Scientist: Which surface of the target does the binder cover?

Colleague: A largely helical face of holo-ACP synthase from Eubacteriales, along with the N-terminal strand and nearby loops. It mixes aromatic and charged side chains.

Scientist: Here is the target sequence: METLDRRFLQTEDPFYQMTYTEEEQLQGACSNDPSAYFCLRFAGKEAVFKALNTSPDTVRRWNQIEILNRATGAPLVNLYGDVKNAAARAGIKNIHLSLSYDKEYAVAFCVTSE

The binder is a nanobody, numbered sequentially like the target, and it starts as: QVQLVEYGGGSVQAGGYLRLSCVASGSIFGIVASGWYRQAPGKERELVASIFSFGGTYYADSVKGRFTISRDNAKNTVYLQMNSLKPEDTAVYYCAALRLSRSLTRYWGQGTQVTVSS

Computed backbone of the complex, before any changes:
């Protein structure tokens, strides 16, 4: 079991800092499987972005989609900045996200509602 | 394993242009993001531009409007078009790719030198 990939967890890497919020990084570092944690959050951010059906330019701010961990695997999705504004313009009031593994991939499914 | 090879570096006068390419090979299924970093002598490595598999791009403020990242999925190649080059763009440019499977792993190229003379 790989707890952390040293190449991935160089926290001063600008790509890492732009992809995950500070809180996501803290929760991931403390998780039982940090590689799975970050992998699932990346997949989750992609699912949320697609469900918002917004401009690809919004993607440049990936840490504006924050996915935190709840007690029983219920992800908590927070939106910030331009992504939050895009969701508001689309009339989206609720974001429902499910995260799971299969043998080869982290899988995320997102549904939005008004 | 993913291997990344950069091409297109070189020397150019200020105001000129260059196009870098990064060819990915090996276990490339599952690459979800690619990007270009640069490192000038005595400075820290900085992210220049990135592109995600589902679309969307990012550019550092220092290169916005001058650099364009793009992808050709048929050739497994990511490009960085660099226009209006300045001496401050002089650096070693590194390609990077993120592969998503049960883990999120970053791979690096060996780098290509870009030199912009005044």
């Amino acid at each position: 079991m790989e707890t952390l990939d040293r190449r991935f967890l160089q926290t001063e890497d600008p790509f890492y800092q732009m992809t995950y919020t500070e809180e996501e990084q803290l929760q991931g570092a403390c998780s039982n499987d940090p590689s799975a944690y970050f992998c699932l959050r990346f997949a989750g951010k992609e699912a949320v972005f697609k469900a918002l059906n917004t401009s690809p330019d919004t993607v440049r701010r990936w840490n504006q989609i924050e996915i935190l961990n709840r007690a029983t695997g219920a992800p908590l999705v927070n939106l910030y900045g331009d992504v939050k504004n895009a969701a508001a313009r689309a009339g989206i009031k609720n974001i429902h996200l499910s995260l799971s593994y299969d043998k080869e991939y982290a899988v995320a499914f997102c549904v939005t509602s008004e | 394993q993913v291997q990344l090879v950069e091409y297109g570096g070189g020397s150019v006068q200020a105001g000129g242009y260059l196009r870098l390419s990064c060819v990915a090979s090996g276990s490339i299924f599952g690459i979800v993001a690619s990007g270009w970093y640069r490192q000038a002598p005595g400075k820290e490595r900085e992210l220049v531009a990135s592109i995600f598999s589902f679309g969307g791009t990012y550019y550092a403020d220092s290169v916005k409007g001058r650099f364009t990242i793009s992808r050709d999925n048929a050739k497994n190649t990511v490009y960085l078009q660099m226009n209006s080059l300045k001496p401050e763009d002089t650096a070693v440019y590194y390609c990077a790719a993120l592969r998503l499977s049960r883990s999120l792993t970053r791979y690096w190229g060996q780098g290509t030198q870009v030199t912009v003379s005044s």

Colleague: All the structures and binding outcomes here are computational estimates, and none has been measured. The starting binder has no reliably modelled position on the target.

Scientist: The first candidate changes the binder's Phe29 to Leu, Val32 to Phe and Arg102 to Tyr. How do you rate it?

Colleague: Harmful, most likely, so the start remains the working design. Neither is placed reliably, so contacts cannot explain the difference.

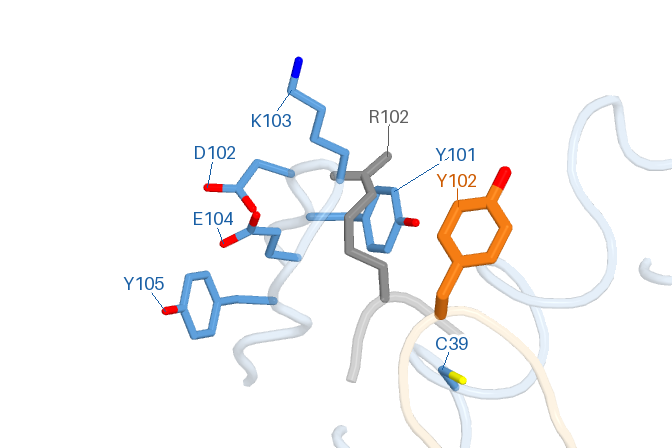
Arg102 to Tyr near target Tyr101 and Glu104, with the old side chain gray, the new one orange and target residues blue. In every panel, a dashed line is a polar contact in that particular model; a bond that most other predictions lack is treated as absent in the text.

Scientist: Is the effect of Leu98 to Tyr, in CDR3, positive, negative or null?

Colleague: Positive, by prediction, and this becomes the working design. The binder now takes a defined position, with Tyr98 against target Leu4 and Phe15. The broader ring plausibly fits that hydrophobic patch better.

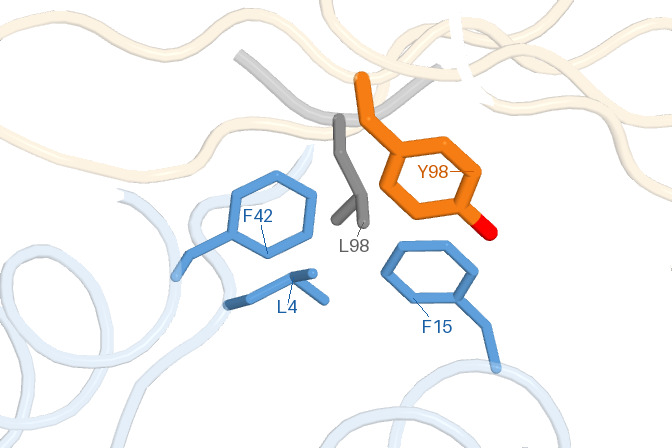
Leu98 to Tyr, with target Leu4, Phe15 and Phe42.

Scientist: With Thr57 to Glu and Ser101 to Ile, would binding get stronger?

Colleague: No, it is predicted to weaken. Thr57 in CDR2 grazes target Arg60, and Ser101 in CDR3 skims target Cys39 and Glu104 to Ala106. With both replaced, the placement becomes uncertain, and these light contacts don't say why.

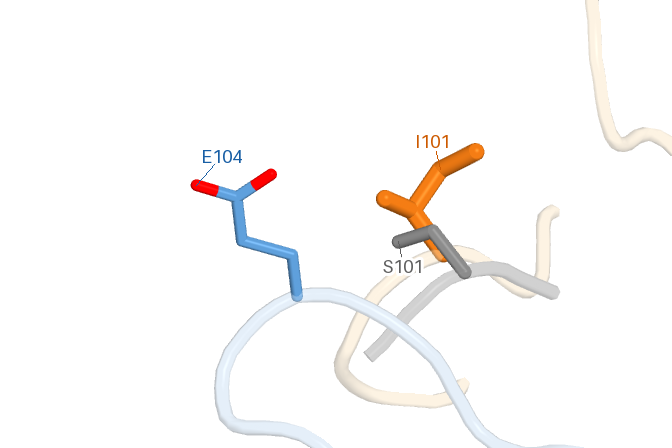
Ser101 to Ile, with target Glu104.

Scientist: Characterise the outcome of Tyr58 to Asn with Leu104 to Phe.

Colleague: Impaired binding is expected. Tyr58 in CDR2 rests against target Met18 and Arg61, while Leu104 in CDR3 touches target Leu4 and Phe42 and forms a backbone hydrogen bond with Leu4. The candidate has no dependable pose, perhaps from losing one ring or crowding in another.

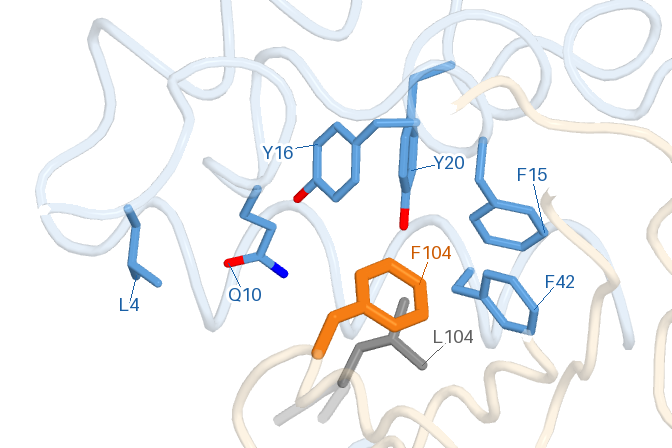
Leu104 to Phe, with target Leu4, Phe15 and Phe42.

Scientist: How would you rate Phe52 to His with Arg106 to Asn?

Colleague: Probably harmful. Phe52 in CDR2 sits among target Phe15, Phe42 and Trp62. Arg106 in CDR3 makes salt bridges to target Glu2 and Asp13, which neutral Asn cannot form. The placement becomes uncertain, and either replacement could be responsible.

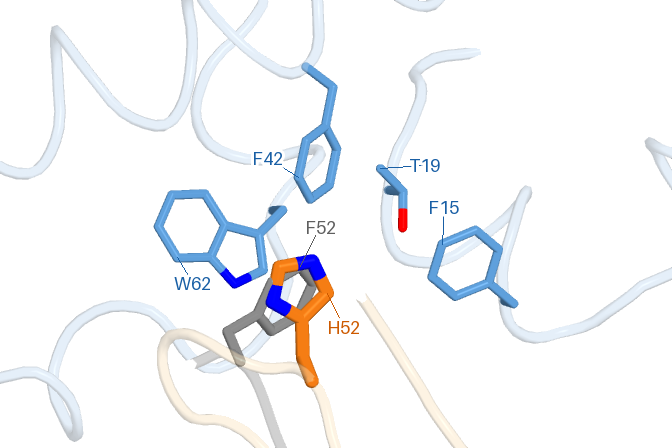
Phe52 to His, with target Phe15, Phe42 and Trp62.

Scientist: Positive, negative or null for Phe52 to Asp with Phe54 to Ala?

Colleague: Strongly negative in the prediction, with no settled pose. Phe54, also in CDR2, lies against target Glu46, Phe49, Lys50 and Trp62. Removing both rings while putting a charge among the target's aromatics probably costs much hydrophobic contact.

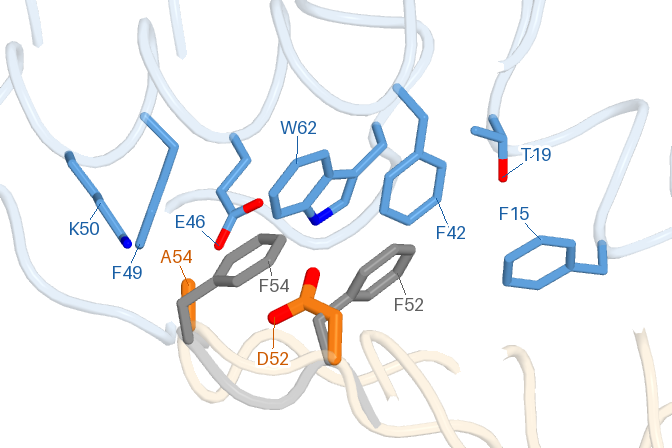
Phe52 to Asp and Phe54 to Ala, laid onto the earlier pose, with target Phe15, Phe42, Phe49 and Trp62.

Scientist: If the binder carried Gly30 to Arg and Phe54 to Tyr, would it bind more tightly?

Colleague: Yes, the model says so, and both enter the working design. Gly30 in CDR1 has no lasting contact, whereas Arg30 forms a salt bridge with target Glu46. Tyr54 keeps target Phe49 and Lys50, and binder Gly55 gains a backbone hydrogen bond to target Trp62. The new charge pair may help, but the credit can't be divided.

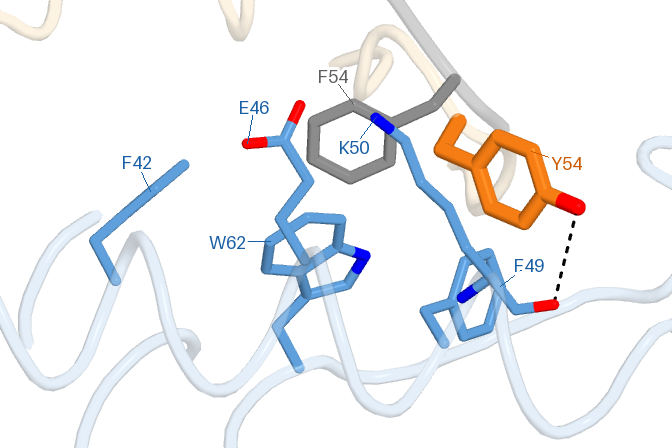
Phe54 to Tyr, with target Glu46, Phe49, Lys50 and Trp62.

Scientist: What is the outcome of Phe29 to Tyr with Leu104 to Phe?

Colleague: Weaker predicted binding. Tyr29 in CDR1 newly reaches target Tyr105, and Phe104 adds target Phe8 and Phe15. But position 104 loses its backbone hydrogen bond to target Leu4, and binder Gly55 and Ser101 lose theirs to target Trp62 and Ala106. The added bulk may disturb the backbone fit.

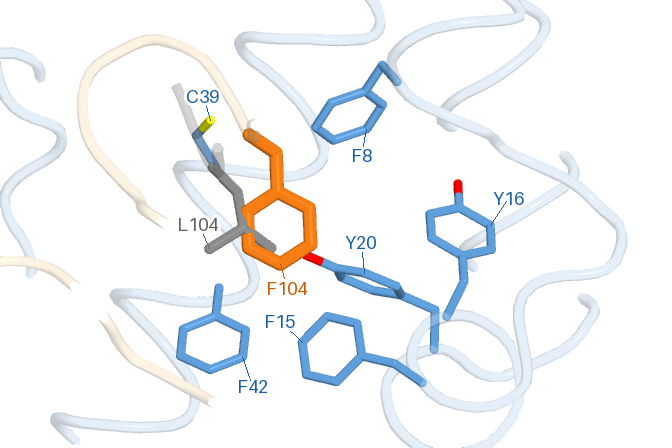
Leu104 to Phe, with target Phe8, Phe15 and Phe42.

Scientist: Rate Phe29 to Met with Gly56 to Arg.

Colleague: Very harmful, most likely, and the binder cannot be placed reliably. Phe29 has no lasting contact, while Gly56 in CDR2 brushes target Pro56 and Arg60. A long, positive side chain there might crowd or repel that arginine.

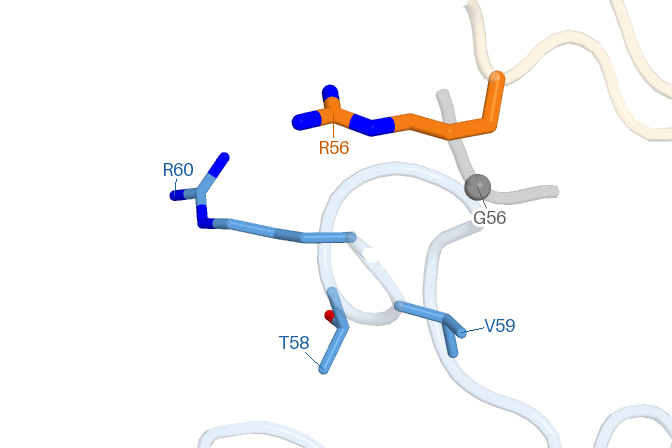
Gly56 to Arg, with target Thr58, Val59 and Arg60.

Scientist: Which way does affinity move with Phe52 to Trp and Tyr107 to Leu?

Colleague: Down, by prediction. Trp52 keeps the target's aromatic cluster and adds its Thr19, but binder Gly55 loses its hydrogen bond to target Trp62. Leu107 in CDR3 gives up the tyrosine's contact with target Met1. Those losses may outweigh the larger ring.

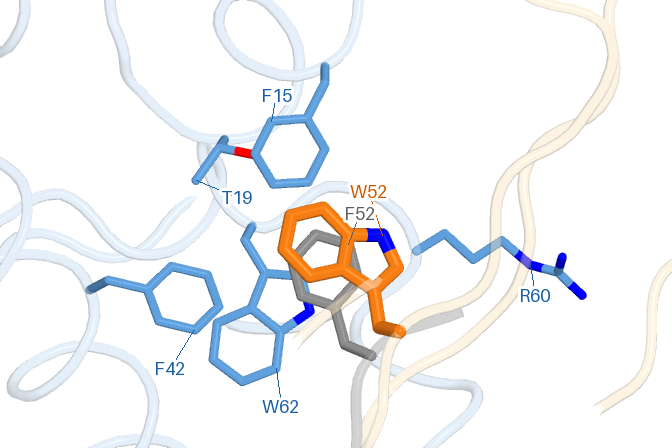
Phe52 to Trp, with target Phe15, Thr19, Phe42 and Trp62.

Scientist: Would Phe29 to Ser, Ala33 to Asp and Tyr107 to Leu strengthen binding?

Colleague: Yes, that is the expectation, and the working design takes all three. Asp33 in CDR1 keeps the alanine's contact with target Phe15 and adds a salt bridge to target Arg7, a plausible source of the gain. Leu107 meets target Glu2, and Ser29 stays free. The binder also shifts, bringing its Val32 onto target Phe15 and letting its Tyr54 hydrogen-bond to the backbone of target Met18.

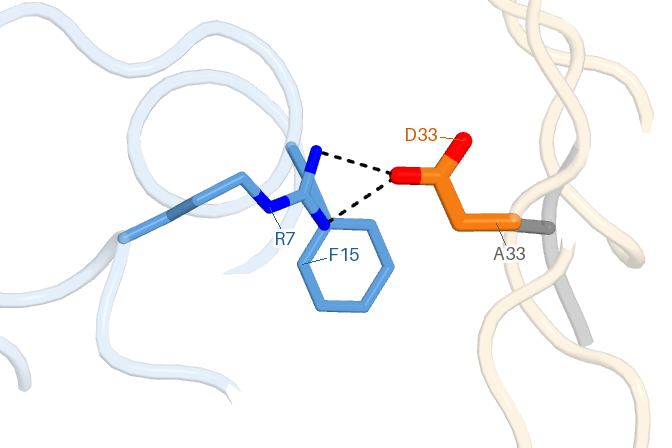
Ala33 to Asp, with the old binder laid onto the new pose, beside target Arg7 and Phe15.

Scientist: Characterise Tyr54 to Phe with Tyr58 to Glu.

Colleague: Greatly impaired binding in the model. Without the hydroxyl, position 54 loses its hydrogen bonds to target Met18 and Thr19 and touches only Arg60 and Trp62. Glu58 leaves target Pro14 for Met18 and a salt bridge with Arg61, which apparently cannot compensate.

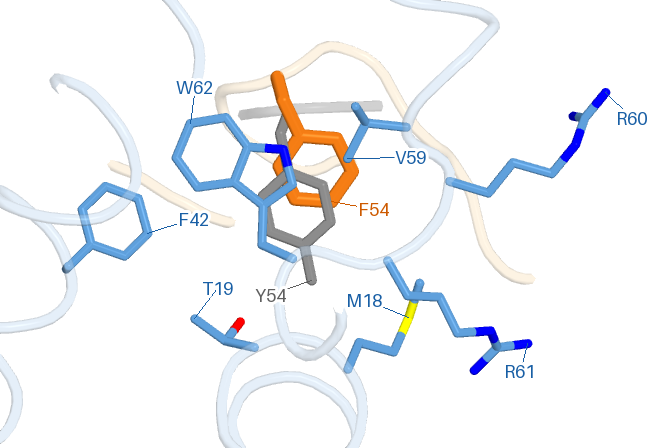
Tyr54 to Phe, with target Met18, Thr19, Arg60 and Trp62.

Scientist: Your rating for Phe52 to Asn with Leu107 to Tyr?

Colleague: Neutral, most likely, so the working design stands. Asn52 trades contact with target Phe15 and Met18 for a hydrogen bond to the backbone of target Val59, and Tyr107 lets go of target Glu2. The binder shifts, its Tyr54 now bonding to target Glu46 instead of Met18 and Thr19. Gains and losses seem to cancel.

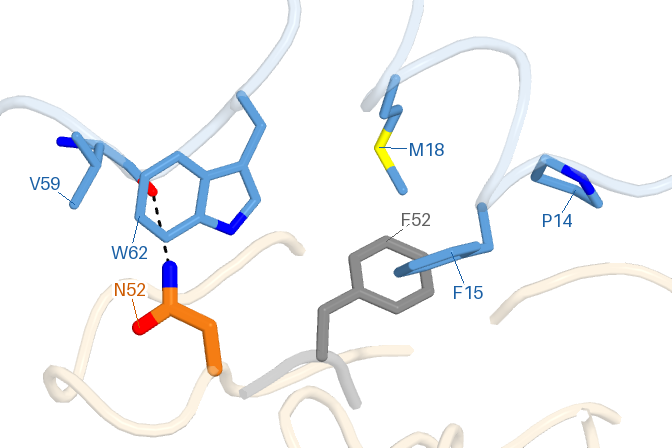
Phe52 to Asn, with target Phe15, Met18 and Val59.

Scientist: Are Asp33 to Lys, Gly56 to Gln and Leu107 to Lys together positive, negative or null?

Colleague: The computed effect is strongly negative. Lys33 pairs with target Asp13 instead of Arg7, Gln56 settles against target Met18, and Lys107 only brushes target Met1. The binder moves, and its Ser101 and Leu104 lose backbone hydrogen bonds to target Ala106 and Ser35, despite new contacts with target Leu4. Reversing the charge beside Arg7 may drive this.

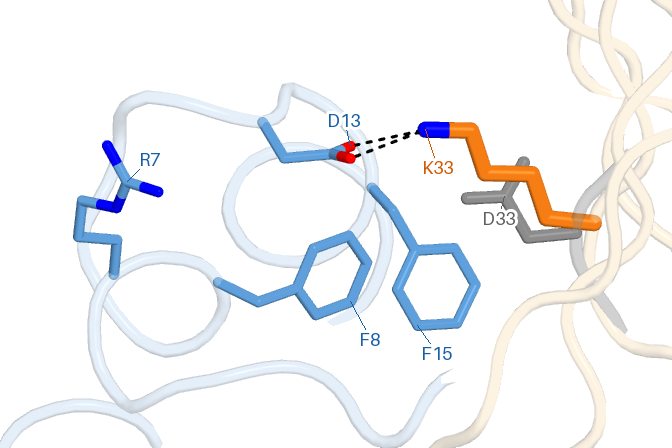
Asp33 to Lys, with target Arg7, Asp13 and Phe15.

Scientist: Would binding strengthen with Ile28 to Thr and Ser34 to Thr?

Colleague: Yes, it is predicted to get much stronger, and both join the working design. Neither CDR1 position holds a steady target contact before or after, so contacts don't explain it. An effect on the loop's shape is only a guess.

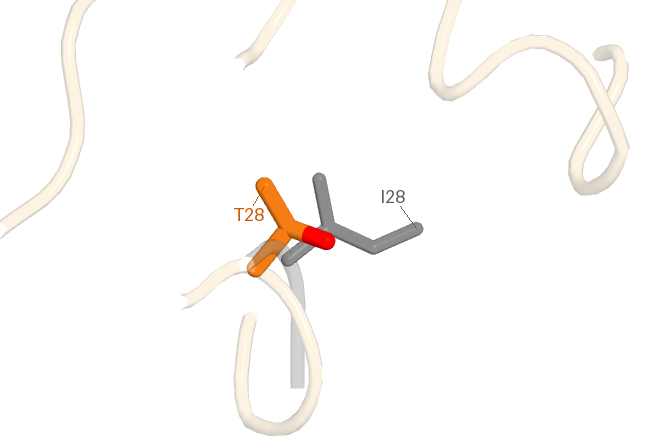
Ile28 to Thr, with no target residue close enough to draw.

Scientist: What becomes of binding with Arg30 to Gln and Thr105 to Leu?

Colleague: It is expected to improve, and both carry forward. Gln30 swaps the salt bridge with target Glu46 for a hydrogen bond to the backbone of target Glu104. Leu105 in CDR3 still touches target Glu2, but loses the threonine's hydrogen bond to it and contact with Thr3 and Leu4. Other CDR3 backbone bonds go too, yet binder Tyr98 gains target Phe15 and hydrogen bonds to target Tyr16 and the Asp5 backbone. That better seating may explain the result.

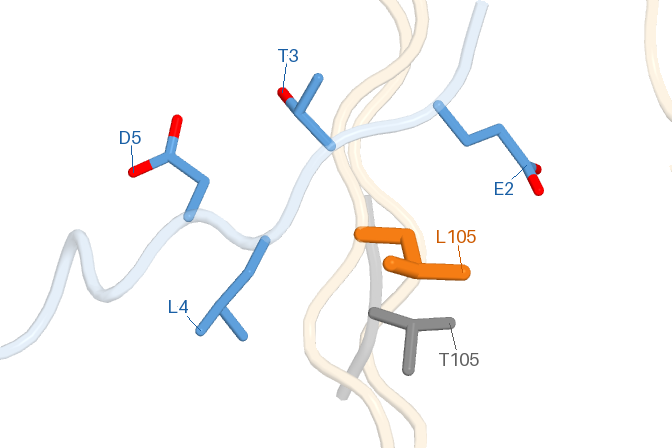
Thr105 to Leu, with target Glu2, Thr3, Leu4 and Asp5.

Scientist: Rate Tyr58 to Arg alone.

Colleague: Very harmful, most likely. Tyr58 lies against target Pro14, and with Arg the binder has no dependable pose. Aromatic rings stack well on proline, which a flexible, charged chain probably cannot match here.

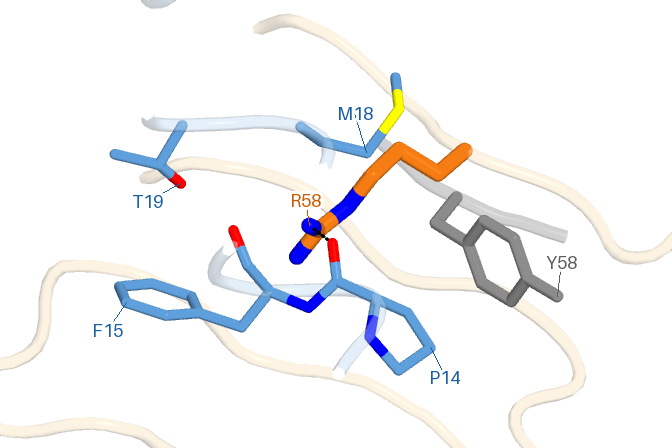
Tyr58 to Arg, with target Pro14, Phe15 and Met18.

Scientist: And the effect on affinity of Val32 to Glu with Leu104 to Phe?

Colleague: Strongly negative, as modelled. Both keep their partners: target Phe15 and Phe42 for position 32, and target Asp5, Phe8 and Ser35 for position 104. However, binder Tyr98 loses its hydrogen bond to Asp5, and a carboxylate against hydrophobic rings is probably costly.

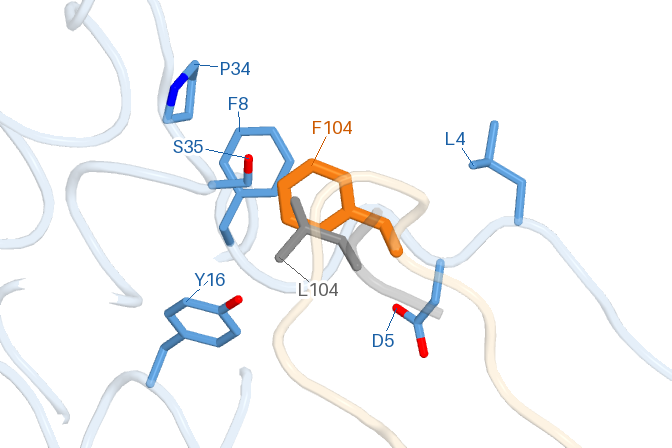
Leu104 to Phe, with target Asp5, Phe8 and Ser35.

Scientist: Would Asp33 to Asn, Ser53 to Thr and Arg102 to His tighten binding?

Colleague: No, it is predicted to weaken greatly. Asn33 loses the salt bridge to target Arg7. In CDR3, His102 touches target Glu104 but gives up the arginine's salt bridge to the target's Asp33 and backbone hydrogen bond to its Ser35. Thr53 in CDR2 loses a light touch on target Phe42, and the binder shifts. The missing charge pairs seem the likeliest cause.

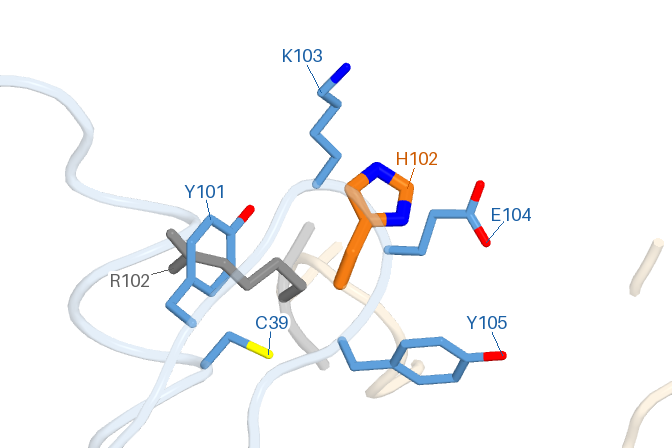
Arg102 to His, with the old binder laid onto the new pose, beside target Tyr101 and Glu104.

Scientist: Which design is best overall?

Colleague: The working design with Thr28, Ser29, Gln30, Asp33, Thr34, Tyr54, Tyr98, Leu105 and Leu107. It is predicted to bind far better than the start, through a confidently modelled interface: QVQLVEYGGGSVQAGGYLRLSCVASGSTSQIVDTGWYRQAPGKERELVASIFSYGGTYYADSVKGRFTISRDNAKNTVYLQMNSLKPEDTAVYYCAAYRLSRSLLRLWGQGTQVTVSS

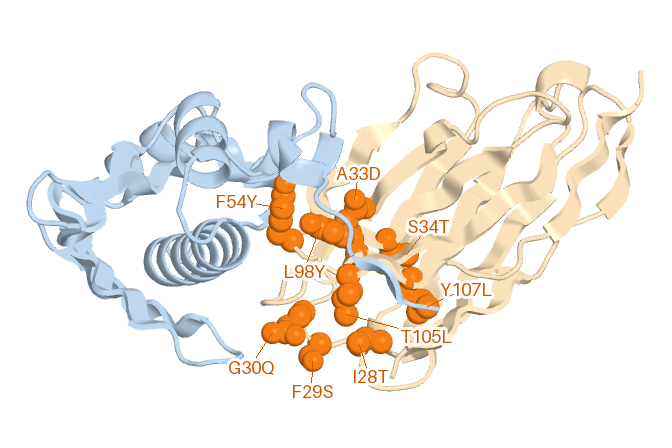
The final complex, target pale blue and binder pale orange, with side chains that differ from the start as orange spheres.

Scientist: So what does this target want from a binder?

Colleague: The predictions favor hydrophobic cover over its Pro14, Phe15 and Phe42, supplied by binder Val32, Phe52, Tyr58 and Leu100, although position 52 tolerates Asn in one candidate. They favor tyrosines that both pack and hydrogen-bond: Tyr54 at target Thr19, and Tyr98 at target Asp5 and Tyr16. Around these, binder Asp33 pairs with target Arg7, and binder Arg99, Arg102 and Arg106 with target Glu2, Asp33 and Asp5. Binder Leu104 and Arg106 bond backbone to backbone with the target's N-terminal stretch. The threonines at 28 and 34 are favored as a pair, for unclear reasons.

The clearest thing to avoid is Arg at binder position 58. With less certainty, since these come alongside other replacements, the predictions also disfavor charge at 32, losing the acid at 33, long side chains at 56, Phe at 104 and stripping the rings from CDR2.